Researcher: A loop tryptophan stands out at this site on the target, a DUF3293 domain-containing protein from a Saprospiraceae bacterium.

The target sequence is: MDDSYRPIDERLLEAFRQTTYRIFDPPVEIRIGQPNAELDALLLRLSRQNWFFITAWNPGARPLSEADNRRRQRTLLDGLRREDWTVLSGESVADAGDWPPEPSYWVAGAGREAAIAWGRKFGQAAVVFGTLYRRPELLWLQ

The starting nanobody is: QVQLVESGGGLVQAEGSLRLSCLVSGDTAGVYGMGWYRQAPGKQREFVARIRFDGVTKYADSVRGRFTISKDNSKKTLYLQMGSLQPEDTAVYYCRLGGKVSYWGQGTQVTVSS

The two are predicted to dock like this:
């Protein structure tokens, strides 16, 4: 399996789709493009319509030290908590185990434009976004 | 900038042994999955062995029992211990560092003579 000839954005899009996005509590597992009744139930309980899944870890898919990533995650969380949004902790987990789980946040109450703006603010190549009763989608930010 | 440099290749007689090394440079060493691939002339690059971020290994059927993958995170080095080498193992061996985007080394030649 040799992917060195493929454009970087195609490889990254594939990597993001081959990933499970987890909320820790309540436990919910999210897959891009798949309907998700547990996620819909969570949104209904929170009276929220829109959500996104974001990390500050490894901006642009470029690995940083753990210390740098932890500082970036703290900055992200502090910023998210200033908004009138629900913020739940989670992680992304690669199907193949090629990289360790990345700490992440599930954020509800924010629309698509906020998801794009926050993802770009933290240098992320993509964020996951969704709406009640619709399939999660990958928003490409590069 | 991540770079992978393979070493330890060479000419060896059948049934011999070699140990390949792959030195990882850059800030990302030590936490990601890594693997070995090989390519014989005129053939497609094929999987040999990999080790996941959590230490779980996998081998191609053709090398199972003869090859051992390991890594030393403190030395930023991936190893492939190759035993019971056969002429069919002749190839350029490439190191791969996993992640959302893979990185590849330049390769090291292994030649097994009969």
């Amino acid at each position: 399996m040799d992917d060195s000839y493929r454009p970087i954005d195609e490889r990254l899009l594939e990597a993001f789709r081959q990933t499970t996005y987890r909320i820790f509590d309540p436990p919910v597992e999210i897959r891009i493009g798949q309907p998700n009744a547990e996620l819909d139930a969570l949104l209904l309980r929170l009276s929220r319509q829109n959500w996104f899944f974001i990390t500050a870890w490894n901006p642009g898919a470029r690995p940083l030290s753990e210390a740098d990533n932890r500082r970036r995650q703290r900055t992200l969380l502090d910023g998210l908590r200033r908004e009138d949004w629900t913020v739940l902790s989670g992680e992304s987990v690669a199907d193949a185990g090629d990289w360790p789980p990345e700490p992440s946040y599930w954020v509800a109450g924010a629309g698509r434009e906020a998801a794009i703006a926050w993802g770009r603010k933290f240098g992320q190549a993509a964020v996951v976004f969704g709406t009640l009763y619709r399939r999660p989608e990958l928003l490409w930010l590069q | 900038q991540v770079q992978l440099v393979e070493s330890g290749g060479g000419l060896v007689q059948a049934e011999g042994s070699l140990r390949l090394s792959c030195l990882v440079s850059g800030d990302t060493a030590g936490v990601y999955g890594m693997g070995w691939y090989r390519q014989a002339p005129g053939k497609q690059r094929e999987f040999v062995a990999r080790i996941r971020f959590d230490g779980v290994t996998k081998y191609a059927d053709s090398v199972r029992g003869r090859f051992t993958i390991s890594k030393d995170n403190s030395k930023k080095t991936l190893y492939l211990q190759m035993g019971s080498l056969q002429p069919e193992d002749t190839a350029v061996y490439y190191c791969r560092l996993g992640g959302k985007v893979s990185y590849w080394g330049q390769g090291t030649q292994v030649t097994v003579s009969s």

Modeller: All structures and outcomes here are computed, not measured. Numbering runs sequentially along each chain, so that tryptophan is Trp99. The starting binder has no reliably predicted placement.

Researcher: The first round changes binder Lys100 to Met, in CDR3. Is that a stronger binder?

Modeller: No, it's predicted to be weaker. Removing the charge still leaves the binding position uncertain, so contacts can't explain the drop.

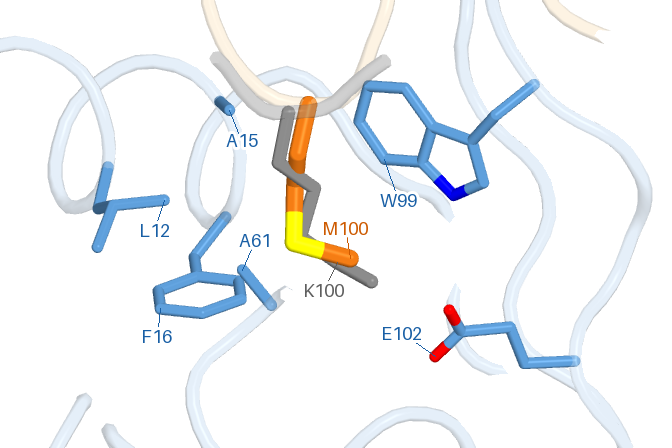
Lys100 to Met near target Phe16 and Trp99, with the old side chain gray, the new orange and target residues blue. Each close-up shows one of several predicted models, with close polar atoms joined by dashes; only those that persist from model to model count as bonds in the text.

Researcher: Does Lys100 to Tyr weaken binding?

Modeller: Not weaker; predicted to be far stronger, in fact. A definite pose emerges, with Tyr100 against target Leu12, Ala15, Phe16, Ala61, Ala94 and Trp99, and hydrogen bonding to Trp99. This greasy patch probably suits a ring better than a charged chain. This becomes the running best.

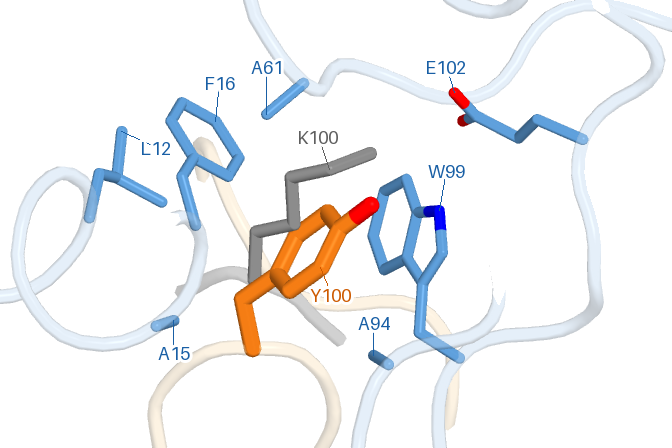
Lys100 to Tyr, with target Leu12, Ala15, Phe16 and Trp99.

Researcher: What happens to affinity with Tyr100 to Asn?

Modeller: Predicted affinity falls sharply, and the pose becomes uncertain. Small, polar asparagine presumably can't cover the patch around target Phe16 as the ring does.

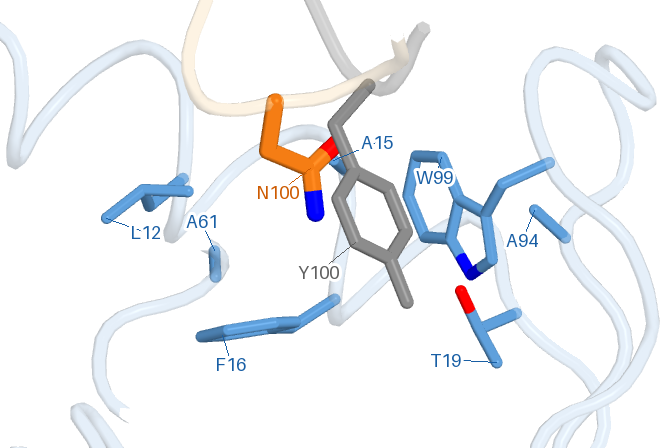
Tyr100 to Asn, with target Ala15, Phe16 and Trp99.

Researcher: Do Asp27 to Phe and Ala29 to Ser, in CDR1, give a stronger binder?

Modeller: No, a far weaker one in the model. Asp27's salt bridge and Ala29's packing with target Arg62 disappear. Phe27 finds no lasting partner, while Ser29 hydrogen bonds to the target's Leu64 backbone. The binder shifts, trading contacts at target Ala61, Pro63 and Leu64 for others at Gly97 and Asp98, apparently a poor exchange.

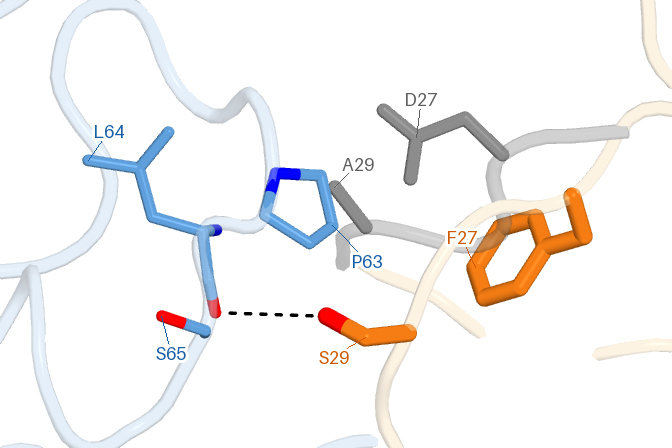
Asp27 to Phe and Ala29 to Ser, with target Pro63, Leu64 and Ser65.

Researcher: Is binding weaker with Asp27 to Asn plus Phe53 to Ile, in CDR2?

Modeller: Yes, it's predicted to be weaker. Neutral Asn27 loses the salt bridge and only grazes target Ile8. Phe53 spans target Pro63 and Leu64, whereas the smaller isoleucine reaches just Pro63. Either loss could be responsible.

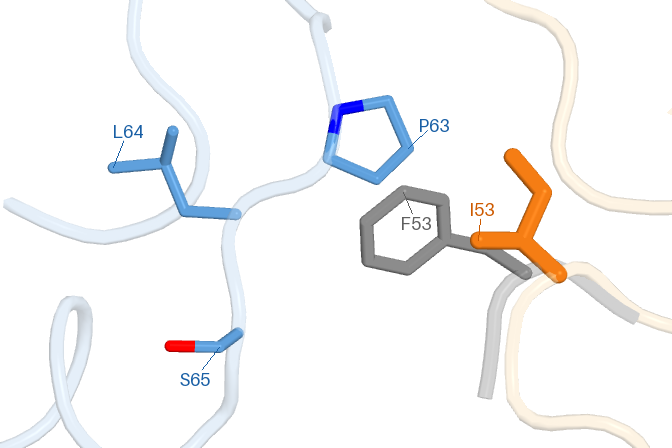
Phe53 to Ile, with target Pro63 and Leu64.

Researcher: How does affinity respond to Asp27 to His with Arg96 to His, in CDR3?

Modeller: Computed affinity falls steeply, leaving no dependable pose. Asp27 pairs with target Arg62 and Arg96 with target Asp98. Mostly uncharged histidines probably sustain neither salt bridge, though their effects can't be separated.

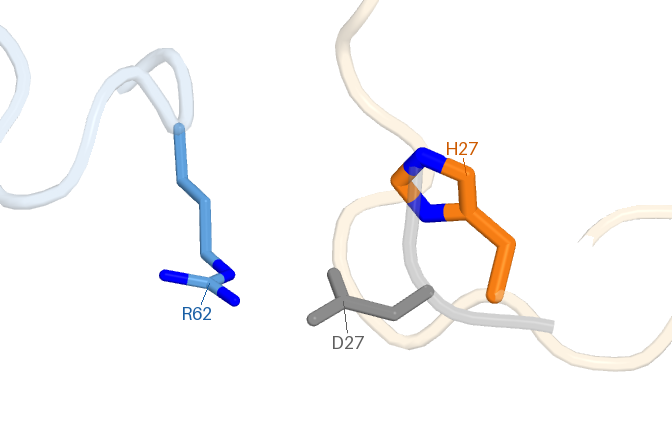
Asp27 to His, with target Arg62.

Researcher: Is the Tyr32 to Arg variant, in CDR1, stronger?

Modeller: No, it's predicted to be much weaker. Tyr32 lies against target Pro63, Trp99 and Pro100. Arginine keeps Trp99 and hydrogen bonds to Pro100's backbone, but gives up both proline packing contacts. Binder Arg50 takes over Arg96's salt bridge and Arg52 gains packing, while Tyr100 loses its hydrogen bond and Phe53 leaves target Leu64. Those target rings seem to prefer tyrosine's flat face.

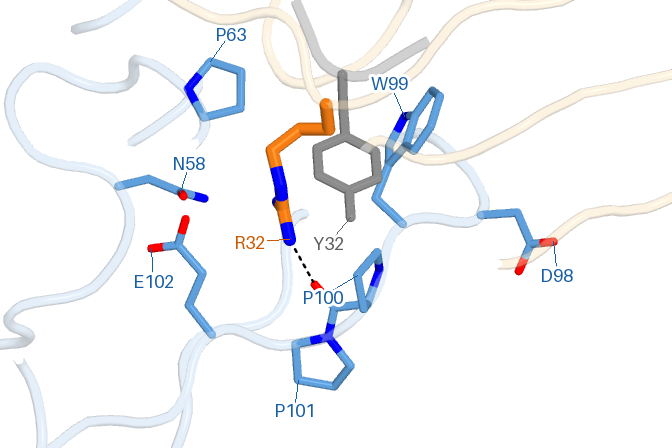
Tyr32 to Arg, with target Pro63, Trp99 and Pro100.

Researcher: Does Val101 to Glu, in CDR3, make binding weaker?

Modeller: Yes, far weaker by prediction, with no settled placement. Val101 rests on target Ile8 and Arg11. Although arginine might seem to invite an acid, this spot probably needs nonpolar packing.

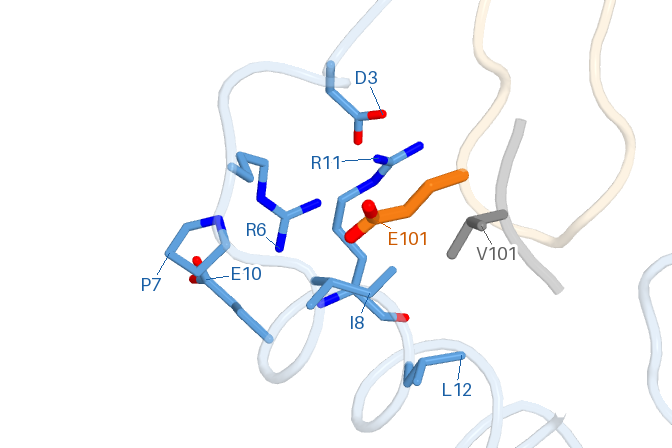
Val101 to Glu, with target Ile8 and Arg11.

Researcher: What do Gly30 to Asp in CDR1 and Gly99 to Ile in CDR3 do to affinity?

Modeller: Predicted affinity drops heavily, and the pose is lost. Gly30 makes a backbone-to-backbone hydrogen bond with target Ala61, and Gly99 skims target Ala96, Asp98 and Trp99. Such close approaches may leave no room for a side chain at one or both positions.

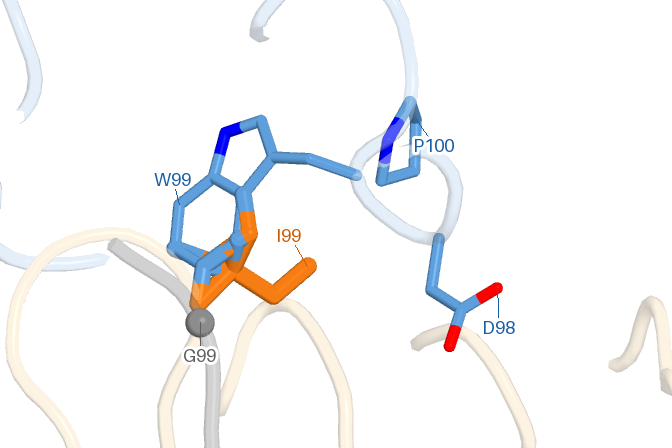
Gly99 to Ile, with target Asp98, Trp99 and Pro100.

Researcher: Does Tyr103 to Leu, in CDR3, strengthen binding?

Modeller: No, modelled binding is far weaker, and the placement is unclear. Tyr103 leans on target Ser4 and Arg11 and hydrogen bonds to that arginine. Leucine has neither a ring nor a hydroxyl, which likely matters here.

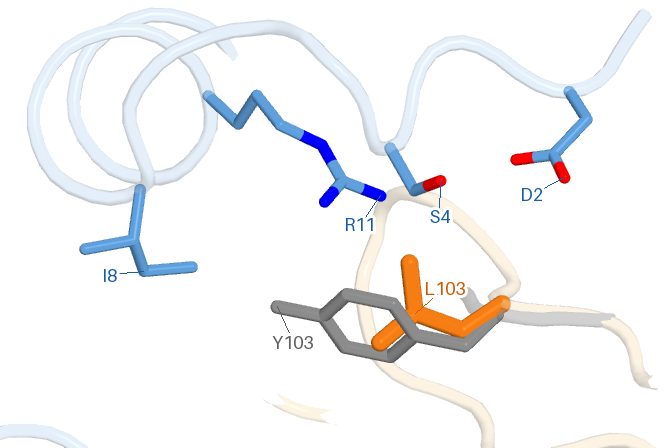
Tyr103 to Leu, with target Ser4 and Arg11.

Researcher: Do Tyr32 to Phe and Phe53 to Leu make a weaker binder?

Modeller: Yes, much weaker in the prediction, with no trustworthy pose. Both original rings touch target Pro63, with Tyr32 also on Trp99 and Pro100, and Phe53 on Leu64. One edit removes a hydroxyl and the other a ring; either could upset the fit.

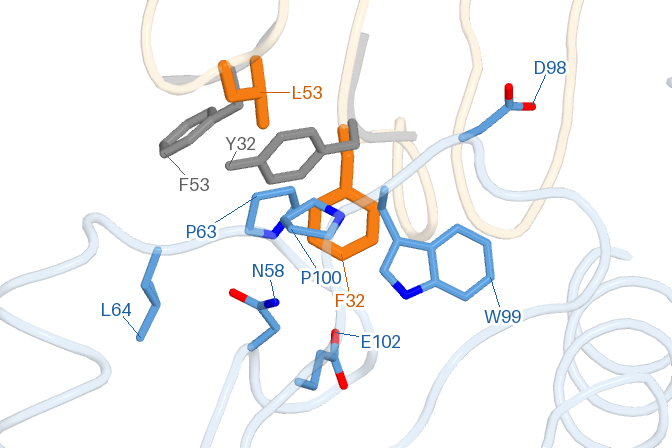
Tyr32 to Phe and Phe53 to Leu, with target Pro63, Leu64 and Trp99.

Researcher: What happens to affinity with Gly33 to Phe, in CDR1, and Arg96 to Trp?

Modeller: Predicted affinity rises. Gly33 has no persistent contact and Arg96 forms a salt bridge with target Asp98; afterwards, both new rings press against Asp98. The added packing may outweigh the lost charge pair, though neither edit can be credited alone. Both enter the running best.

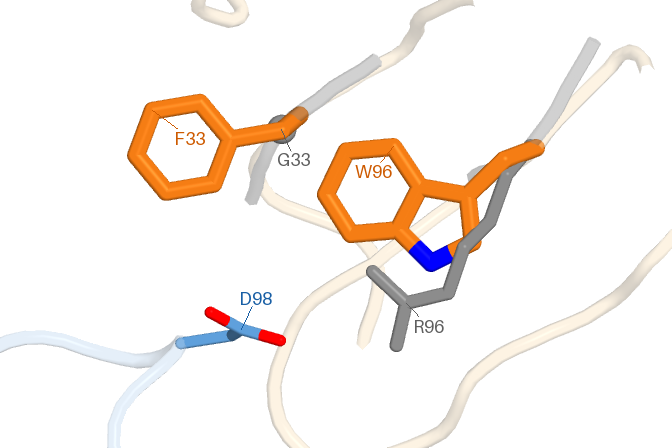
Gly33 to Phe and Arg96 to Trp, with target Asp98.

Researcher: Is the binder stronger with Arg50 to Lys, in CDR2, and Tyr100 to Leu?

Modeller: Yes, it's predicted to be stronger, and both edits carry forward. Lys50 brushes target Asp98, where Arg50 has no regular contact. Leu100 keeps target Ala15, Phe16 and Trp99 but drops Ala61, Ala94 and the hydrogen bond, while Val101 leaves target Ile8. The contacts don't explain the gain, but position 100 evidently needn't be aromatic.

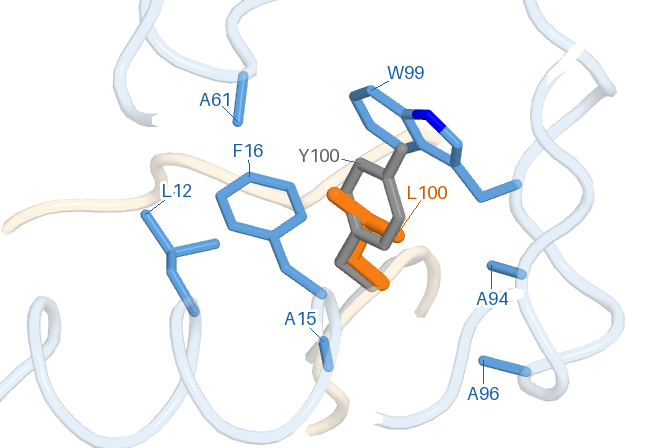
Tyr100 to Leu, with target Ala15, Phe16 and Trp99.

Researcher: Do Phe33 to Leu and Leu100 to Glu weaken it?

Modeller: Yes, predicted binding is far weaker, and no clear pose remains. Burying an acid against target Ala15, Phe16 and Trp99 is probably costly, and removing the ring beside target Asp98 may contribute.

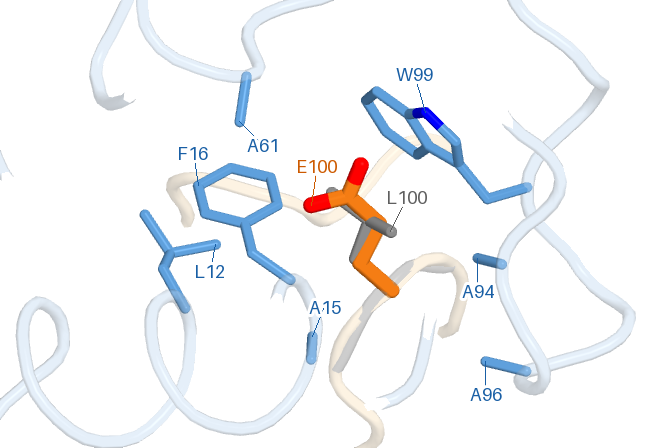
Leu100 to Glu, with target Ala15, Phe16 and Trp99.

Researcher: Where does affinity go with Gly98 to Met, in CDR3, and Leu100 to Asn?

Modeller: Computed affinity plunges, and the placement is uncertain. Binder Gly98 just grazes target Asp98, so methionine may crowd it. Asparagine again puts a polar group where nonpolar packing seems preferred.

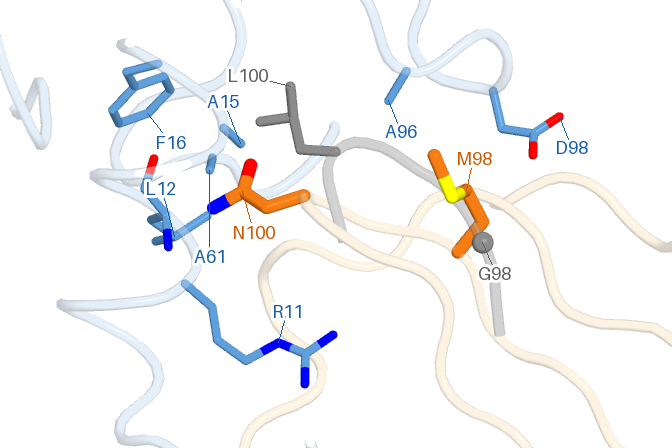
Gly98 to Met and Leu100 to Asn, with target Phe16 and Asp98.

Researcher: Is the Phe33 to Tyr variant a stronger binder?

Modeller: No, it's expected to bind about as well. Either ring sits against target Asp98, and Leu100 picks up target Leu12. The hydroxyl seems to add little, so the running best keeps Phe33.

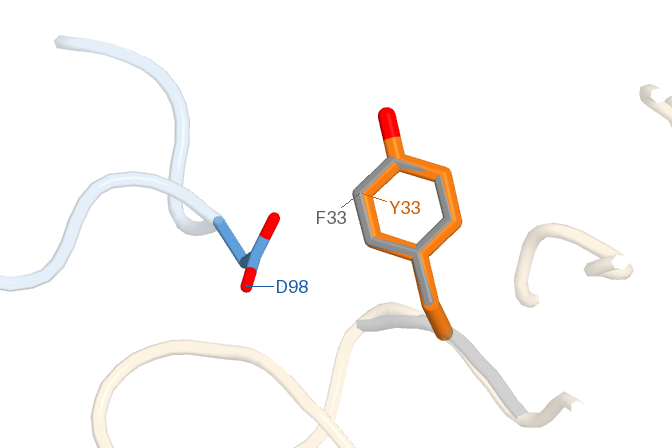
Phe33 to Tyr, with target Asp98.

Researcher: Is binding weaker with Gly98 to Leu and Leu100 to Met?

Modeller: Yes, far weaker as modelled, without a reliable pose. Leu98 may crowd target Asp98, or flexible methionine may fit Ala15, Phe16 and Trp99 less well than branched leucine. Methionine also fares poorly in the first round, so greasiness alone seems insufficient.

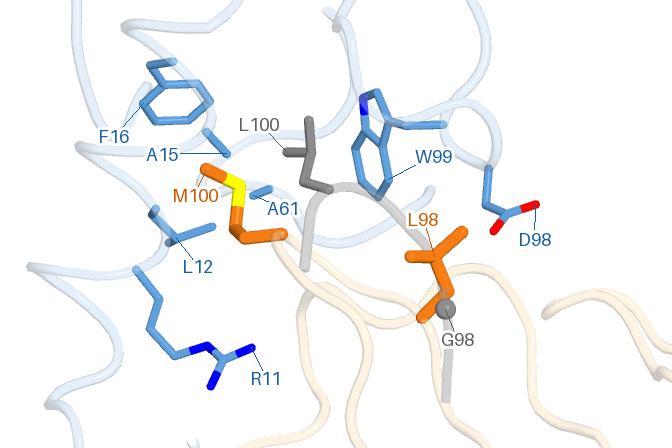
Gly98 to Leu and Leu100 to Met, with target Phe16, Asp98 and Trp99.

Researcher: Which design is best overall?

Modeller: The one carrying Gly33 to Phe, Arg50 to Lys, Arg96 to Trp and Lys100 to Leu. It has a confidently modelled interface and is predicted to bind far better than the start.

Its sequence is: QVQLVESGGGLVQAEGSLRLSCLVSGDTAGVYFMGWYRQAPGKQREFVAKIRFDGVTKYADSVRGRFTISKDNSKKTLYLQMGSLQPEDTAVYYCWLGGLVSYWGQGTQVTVSS

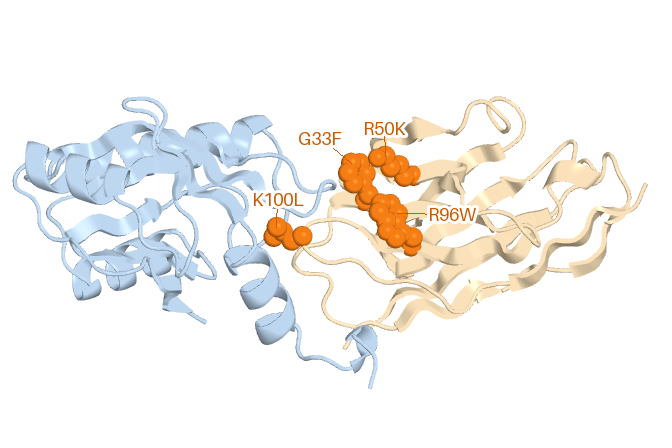
The whole final complex, with the target pale blue, the binder pale orange and changed side chains as orange spheres.

Researcher: What does this target want from a binder?

Modeller: The predictions favor leucine or tyrosine at binder position 100, against target Ala15, Phe16 and Trp99. They favor Tyr32 and Phe53 around target Pro63, and aromatic rings at binder 33 and 96 against target Asp98. Binder Asp27 supplies an acid for target Arg62, while nonpolar Val101 and aromatic Tyr103 meet target Arg11.

They disfavor lysine, methionine, asparagine or glutamate at binder position 100, arginine at 32, glutamate at 101 and leucine at 103. Keeping Asp27 and the binder's glycines at 30, 98 and 99 also looks safest, although that evidence comes only from paired edits.